# Nanobody design against a bacterial VOC domain-containing protein

The site on this bacterial VOC domain-containing protein poses a mixed chemical problem. Its strands and loops expose tryptophans and aliphatic side chains among acidic groups and lysines, so a binder must cover nonpolar surface without leaving nearby charges unpartnered. Every structure and binding outcome described here is a computational prediction, not a measurement.

Target sequence: MSLKFSPGKNIAIKVPNHEFEQTVAFYADILGLTRLSLQDVDAVDSVAFEFGDKNLWIDAVDNLSQAEVWLEIATNSIEEAANYLEQKGVSRRDKIEPLPSGLKGFWISSPTNIIHLIHEEPVSR

Starting nanobody (VHH): QVQLQESGGGLVQAGGSLRLSCAASGNFDISYLLGWYRQAPGKEREFVAAIRLLGSPIYADSVKGRFTISRDNAKNTVYLQMNSLKPEDTAVYYCASINDGYWGQGTQVTVSS

The predicted pose of the binder on its target:
């Protein structure tokens, strides 16, 4: 059984609160990307765009000094992935954000300090 | 093509609680944006809650602090825990796969005063 990693569906750009509105306007109005039709909630600090076969999220985050990109990687075995990445010296970032209940996953940093959620995919797609 | 089946609706007194379930089957992907919407008679369908991977769940202002969305990946099921229910929460609740535009059949929630 070969351990596999593949790109996930979500990309999240975390932005300081004061950059949120202009960032959303850039993707929506200047680039003309399509918002996910059921996600537009005026009081919410998050907007999602269709981005090829992916979701591109813009999230306003308190106490953030500059924008960050968070990425998602799927694996066929979360336990093997965790052991493998530990053996390779990859940094865990499990305190960065709580995971949804029942999700098999964990957070890591790439060598350039880009946050990645590693999660188990039930069957390859 | 994901298939969605809601359950857990019913009649409850104001202040009570219900938990809705949405079982997903077919071509289900953990990365899908799953959510709950509701529609009261004579009103437009409105967003209630959504759950995602790279961020906190999203809630409509009218339900924040009272409703909690969660998921159980082993059961391919999304839940909506509804507490402190009010008569204005009365509606048909729909589960949706937001990226694909698929909807469940709906489950009726009725909150009596």
């Amino acid at each position: 059984m070969s351990l596999k990693f593949s790109p996930g569906k979500n990309i999240a750009i975390k932005v300081p609160n004061h950059e949120f509105e202009q960032t959303v306007a850039f993707y929506a109005d200047i680039l003309g990307l399509t918002r996910l039709s059921l996600q537009d909630v005026d009081a919410v600090d998050s907007v999602a765009f269709e981005f090829g076969d992916k979701n591109l999220w813009i999230d306003a985050v308190d106490n953030l000094s500059q924008a960050e990109v968070w990425l998602e990687i799927a694996t066929n075995s979360i336990e093997e992935a965790a052991n493998y990445l530990e053996q390779k010296g990859v940094s865990r970032r499990d305190k960065i954000e709580p995971l949804p209940s029942g999700l098999k996953g964990f957070w890591i940093s790439s060598p350039t300090n880009i946050i990645h959620l590693i999660h188990e995919e039930p069957v390859s797609r | 093509q994901v298939q969605l089946q809601e359950s857990g609706g019913g009649l409850v007194q104001a202040g009570g609680s219900l938990r809705l379930s949405c079982a997903a089957s077919g071509n289900f992907d953990i990365s899908y944006l799953l959510g709950w919407y509701r529609q009261a008679p004579g009103k437009e369908r409105e967003f209630v809650a959504a759950i995602r991977l790279l961020g906190s769940p999203i809630y409509a202002d009218s339900v924040k602090g009272r409703f909690t969305i969660s998921r159980d990946n082993a059961k391919n099921t999304v839940y909506l825990q509804m507490n402190s229910l009010k008569p204005e929460d009365t509606a048909v609740y729909y589960c949706a796969s937001i990226n694909d535009g698929y909807w469940g059949q709906g489950t009726q929630v009725t909150v009596s005063s």

Residues are numbered sequentially along each chain, not by an antibody scheme. All mutations are in the binder, and each design is built on and compared with the current lead, initially the starting nanobody.

## S31->D/L54->M/N99->D

This combination is predicted to be beneficial and becomes the current lead. In CDR3, D99 keeps the hydrogen bond to target N55 and adds a salt bridge to target K9. In CDR1, D31 hydrogen-bonds to that lysine's backbone, although it sits near like-charged target E72. Flexible M54 in CDR2 stays against target L71 and W107, reaching W70 but leaving A12 and L117. Better charge pairing may contribute, but no mutation is isolated.

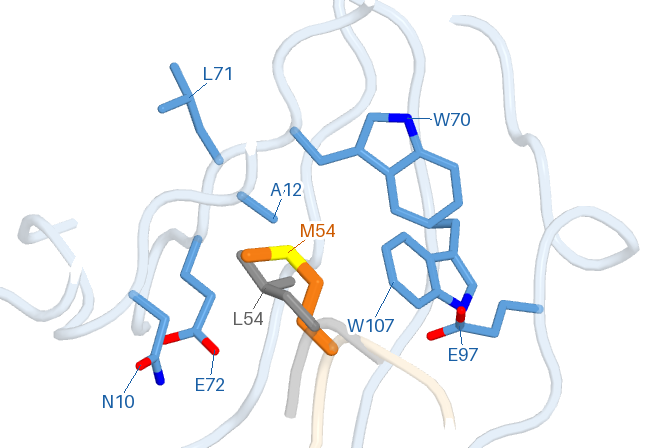
L54->M near target W70, L71 and W107, with the old side chain gray, the new one orange and target residues blue. Only one of the repeated predictions is pictured each time, with dashes for its possible hydrogen bonds; the description keeps to bonds found in a majority of the models.

## F28->Q/D31->Q/L53->Y

Predicted affinity decreases sharply. Q31 loses the aspartate's hold on target K9, while the bulkier Y53 in CDR2 trades target P100 for H119. Binder N73 also loses its backbone hydrogen bond to target S101. Position 28 makes no lasting contact either way.

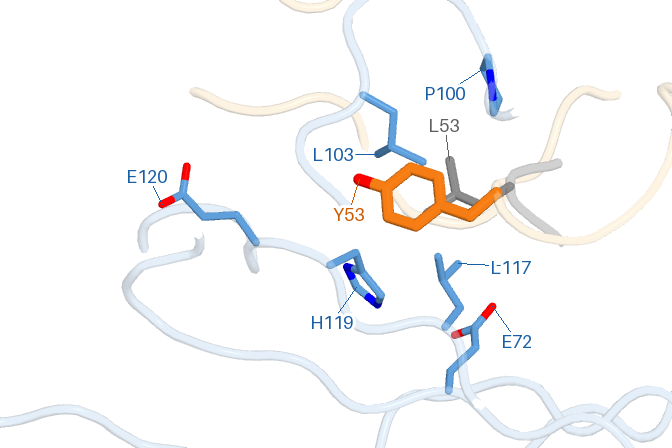
L53->Y beside target P100, L103 and H119.

## G55->A/I58->V/D99->S

These mutations are predicted to be deleterious. The binder shifts, and uncharged S99 gives up the salt bridge to target K9. In CDR2, A55 loses the backbone hydrogen bond to target E97, and the shorter V58 moves from target S46 and W57 to V44. The lost polar contacts apparently go uncompensated.

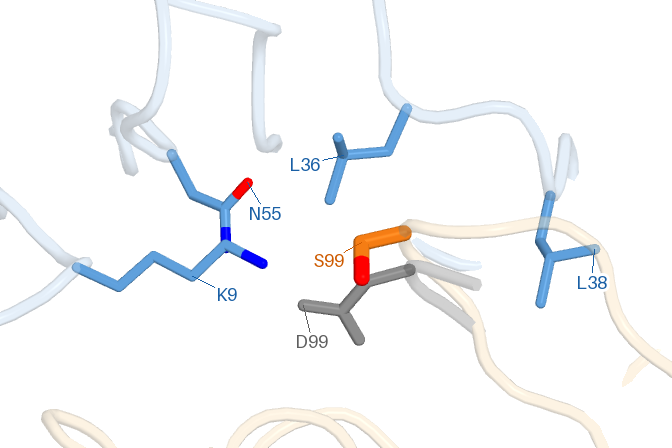
D99->S with target K9, L36, L38 and N55.

## L33->Y/G55->A/D99->S

Predicted affinity decreases. In a shifted pose, Y33 in CDR1 retains the leucine's contact with target W57 but not L38, and its hydroxyl finds no target partner. A55 keeps the bond to target E97, but S99 forfeits the salt bridge to target K9, plausibly part of the cost.

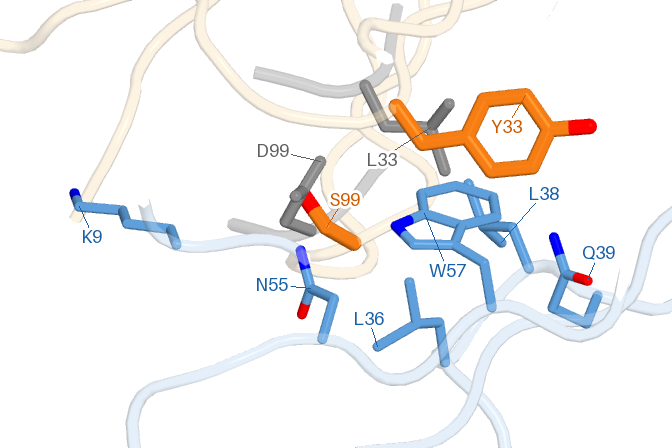
L33->Y and D99->S near target K9, L38, N55 and W57.

## F28->Y/R52->K/G55->D

The design is predicted to be strongly deleterious. K52 in CDR2 still hydrogen-bonds to target S46 but lacks arginine's packing on target W57 and salt bridge to D59. D55 brings a carboxylate close to target D59 and E97, and the likely repulsion may explain why the pose changes. Y28 stays off the interface.

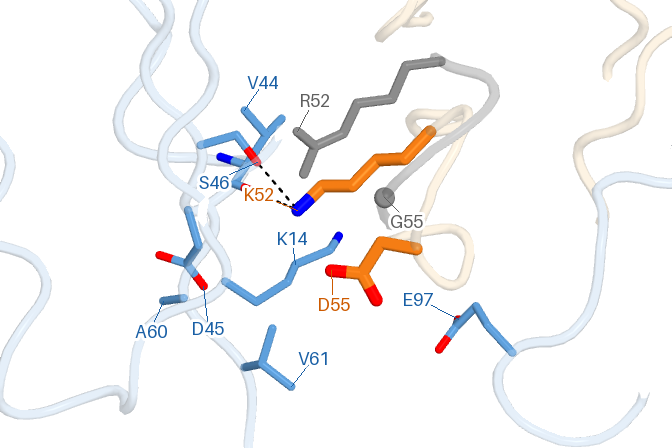
R52->K and G55->D near target K14, D45, S46 and E97.

## F28->Y/L53->F/D99->G

A large decrease in predicted affinity follows. As the binder moves, F53 leaves target P100 and L103 for N10, E72, L117 and H119. Binder R71 and N73 lose their contacts with target P100 and S101, and G99 has no side chain to pair with target K9 or N55. The ring's new packing does not appear to cover these losses.

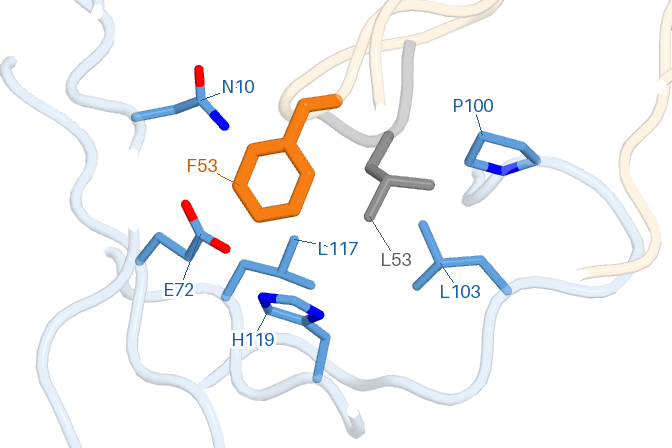
L53->F among target N10, E72, L117 and H119.

## D31->Q/G55->Y/D99->H

Predicted affinity decreases steeply, and no reliable binding pose emerges. The mutations remove both aspartates facing target K9 and put a ring where glycine lay beside target E97. Lost charge pairing and crowding are possible causes, but there are no dependable contacts to check.

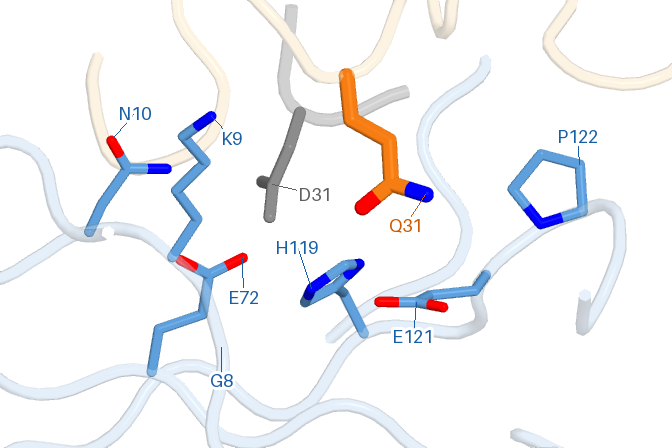
D31->Q with target K9, N10 and E72.

## D31->Q/I98->L/D99->H

This set is predicted to be deleterious. H99 preserves the hydrogen bond to target N55, and L98 in CDR3 rests on target L38 as isoleucine does. However, neither Q31 nor H99 engages target K9, and binder N73 releases target S101, so polar contacts disappear without replacement.

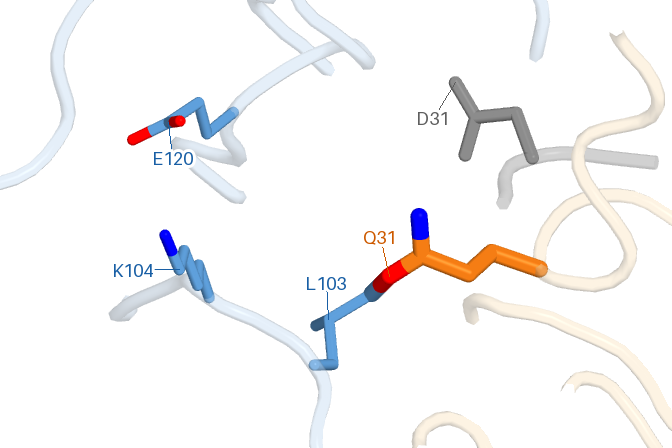
D31->Q near target L103, K104 and E120, with the old binder overlaid on the new pose.

## D31->S/R52->A/M54->L

Predicted affinity decreases with two reversions and a truncated arginine. S31 hydrogen-bonds to target K9, N10 and E72, and L54 still lies against target W70, L71 and W107. A52 touches target W57 but cannot bond to target S46 or D59, and binder D99 loses its salt bridge. These polar losses are a plausible cause.

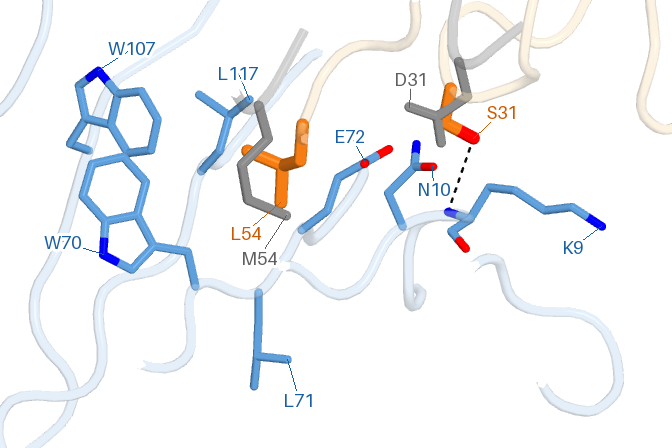
M54->L and D31->S with target K9, E72, W70 and W107.

## L33->Y/I58->V/D99->S

The combination is predicted to be beneficial and is carried forward as the current lead. The binder settles into a different pose, with Y33 against target A43, S46 and W57 and hydrogen-bonded to the V44 backbone. V58 covers target V44 and D45, and the unmutated binder Y32 now packs on target N10, A12 and W57. Binder D31 and S99 no longer hold target K9, so that lysine appears dispensable in this pose.

Each mutation has already appeared in a less favorable design containing G55->A. The gain may therefore need Y33 and V58 together, glycine at 55, or both.

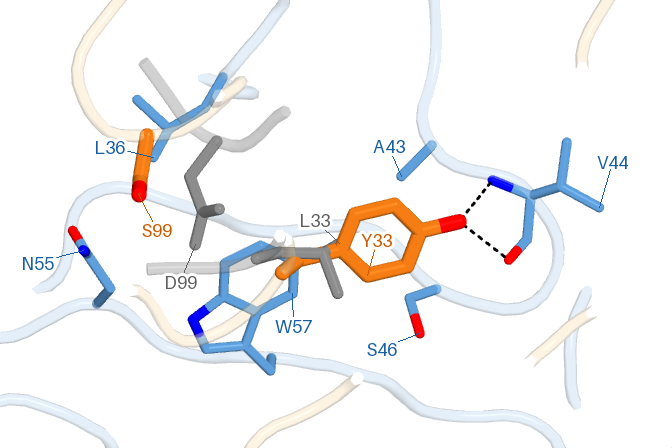
L33->Y and D99->S near target A43, V44, N55 and W57, with the old binder overlaid on the new pose.

## Y33->V/S56->N/S97->A

Predicted affinity decreases markedly. V33 keeps only target W57, lacking the reach and hydroxyl to engage the target loop around V44. The pose changes, and binder Y32 also leaves its site, suggesting that the neighboring tyrosines work together. The serines at 56 in CDR2 and 97 in CDR3 only graze the target, and their replacements make no stable contact.

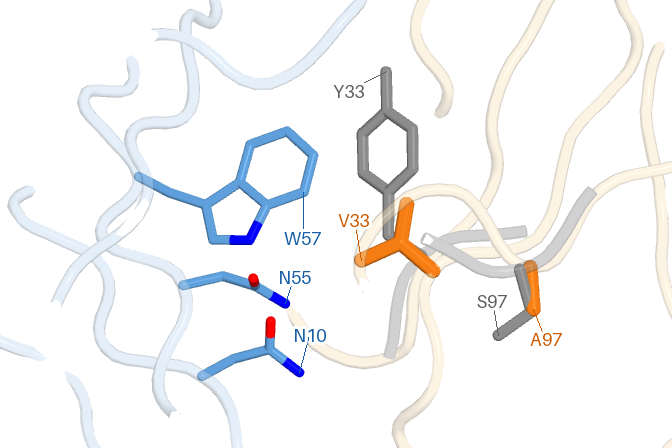
Y33->V and S97->A with target N10, N55 and W57, the old binder overlaid on the new pose.

## Y32->Q/G55->A/Y102->R

These changes are predicted to be highly deleterious. Y32 combines ring packing with hydrogen bonds to target K14 and D59, and Q32 keeps none of this. The binder shifts, pulling Y33 off target A43, V44 and S46. A backbone bond from A55 to target E97 apparently cannot compensate, while R102 in CDR3 remains peripheral.

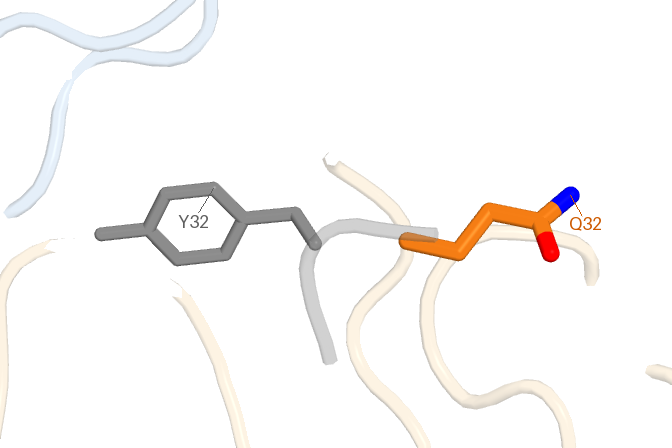
Y32->Q with the old binder overlaid on the new pose and no target residue near enough to draw.

## Y32->T/L53->R/I98->V

The decrease in predicted affinity is large. R53 gains a salt bridge to target E72, but the short T32 only brushes the surface tyrosine covers, and V98 keeps target L36 while losing S37. In the altered pose, binder Y33 again loses the target V44 loop. New charge pairing seems a poor substitute for the aromatic contacts.

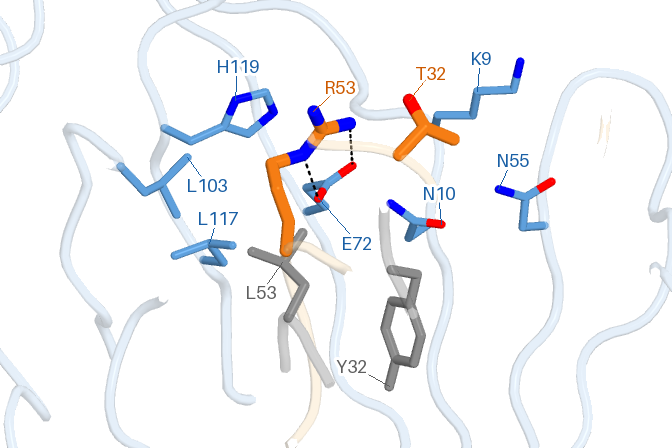
L53->R and Y32->T with target N10, E72, L117 and H119.

## Y33->D/S99->N/Y102->G

This design is predicted to be severely deleterious. Small, charged D33 is a poor chemical match for target A43 and W57 and leaves them, while binder Y32 loses its packing as the pose moves. N99 recovers a hydrogen bond to target N55, apparently too little to compensate. G102 drops a marginal contact with target L38.

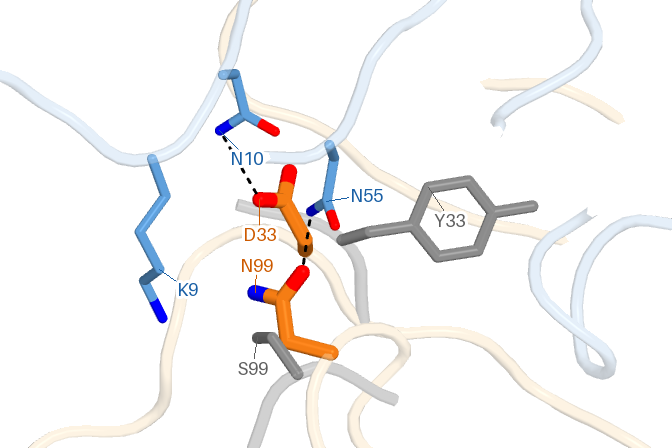
Y33->D and S99->N near target K9, N10 and N55, with the old binder overlaid on the new pose.

## Y33->L/L34->M/M54->L

Predicted affinity decreases substantially. L33 packs on target V44 and W57 but cannot supply tyrosine's hydrogen bond, and binder Y37 and V58 lose their hold on the same target loop. L54 keeps much of methionine's packing, and M34 in CDR1 makes no lasting contact. Hydrophobicity alone at 33 seems insufficient in this pose.

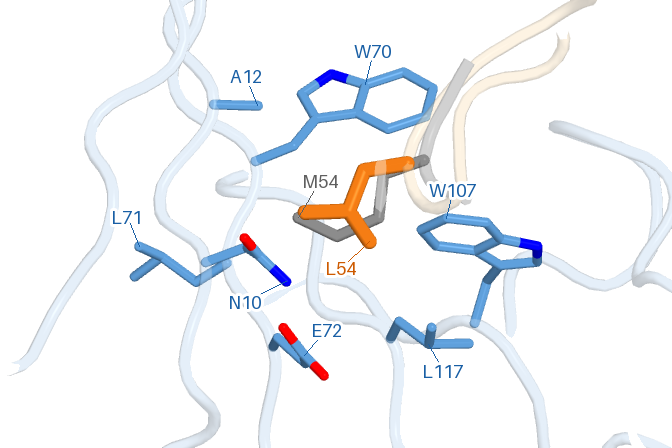
M54->L among target A12, W70, W107 and L117.

## Y33->L/M54->L/G55->F

The mutations are predicted to be strongly deleterious, and the binder cannot be placed with confidence. They remove the Y33 hydrogen bond and insert a ring where G55 lies near target K14, W70 and E97. Crowding is possible, but the preceding design fares badly without F55.

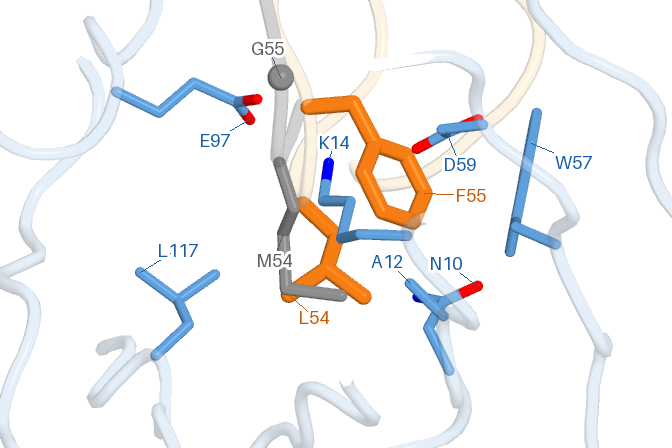
M54->L and G55->F near target K14, W57, D59 and E97.

## Y32->S/M54->L/G55->F

Predicted affinity decreases greatly, again without a trustworthy pose. Serine lacks the ring and reach that let Y32 span target A12, W57 and D59, and F55 may crowd its surroundings. With no reliable contacts, the effects cannot be separated.

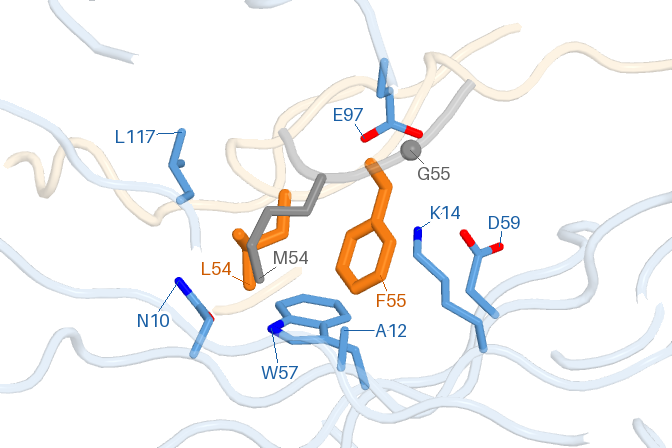
M54->L and G55->F with target A12, K14, D59 and L117.

## L34->I/G101->N/Y102->L

Predicted affinity increases, and this design becomes the current lead. I34 has no stable target contact, while N101 and L102 in CDR3 only skim the region around target L38. Elsewhere, binder I98 trades target S37 for W57, and binder I30 reaches target E121. The mutated residues' own contacts do not explain the gain, which may reflect loop positioning.

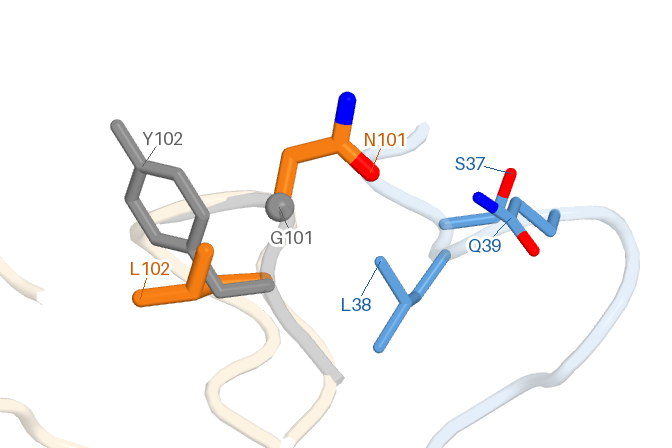
G101->N and Y102->L beside target S37, L38 and Q39.

## I30->F/G55->L/N101->G

This combination is predicted to be very deleterious. F30 in CDR1 moves from target E121 to H119, and G101 drops its light contacts. L55 presses against target D59, while binder Y32 loses its hydrogen bond to target K14 and binder V58 leaves target V44 and D45. Added bulk at 55 may disturb this polar patch.

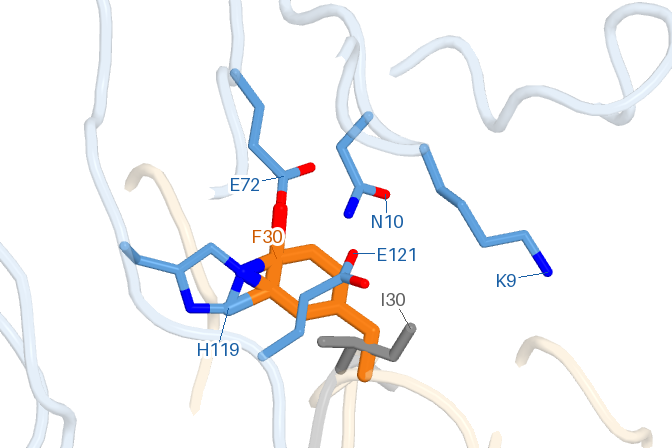
I30->F near target H119 and E121, with the old binder overlaid on the new pose.

## The final design and what the target favors

The best design overall is the L34->I/G101->N/Y102->L lead, which also carries D31, Y33, M54, V58 and S99. Its predicted affinity is far above that of the starting nanobody, and its interface is modelled with confidence.

Final sequence: QVQLQESGGGLVQAGGSLRLSCAASGNFDIDYYIGWYRQAPGKEREFVAAIRLMGSPVYADSVKGRFTISRDNAKNTVYLQMNSLKPEDTAVYYCASISDNLWGQGTQVTVSS

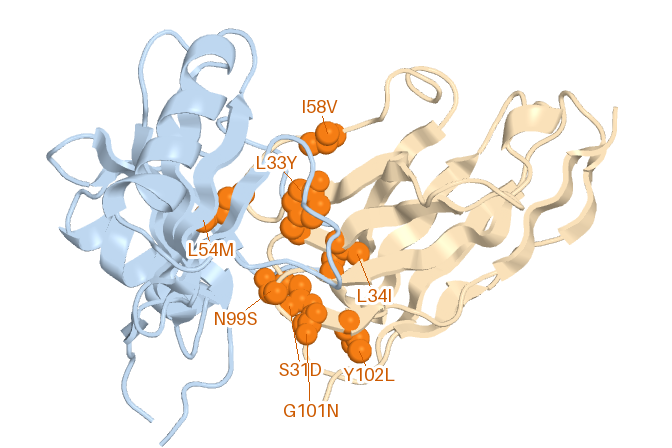
The final complex, with the target pale blue, the binder pale orange and side chains that differ from the start as orange spheres.

The predictions favor tyrosines at binder positions 32 and 33, where each supplies both a ring and a hydrogen-bonding group. Both pack on target W57, with Y32 bonding to target K14 and D59 and Y33 to the target V44 backbone. Every design that replaces either in this pose fares much worse, although always alongside other mutations.

In CDR2, the models favor a flexible hydrophobe such as M54 against target W70, L71 and W107, arginine at 52 to bond with target D45 and S46, and a compact V58 over target V44. In CDR3, aliphatic I98 covers target L36, L38 and W57. The binder framework also contributes: Y37, F47 and W103 line the target loop from L38 to V44, while R71 and N73 hold the loop around target S101.

The predictions argue against replacing binder G55, particularly with bulky or acidic residues, and against aromatics or arginine at 53, though none of these changes is tested alone. They do not favor gaining an isolated salt bridge or hydrogen bond at the expense of the paired tyrosines.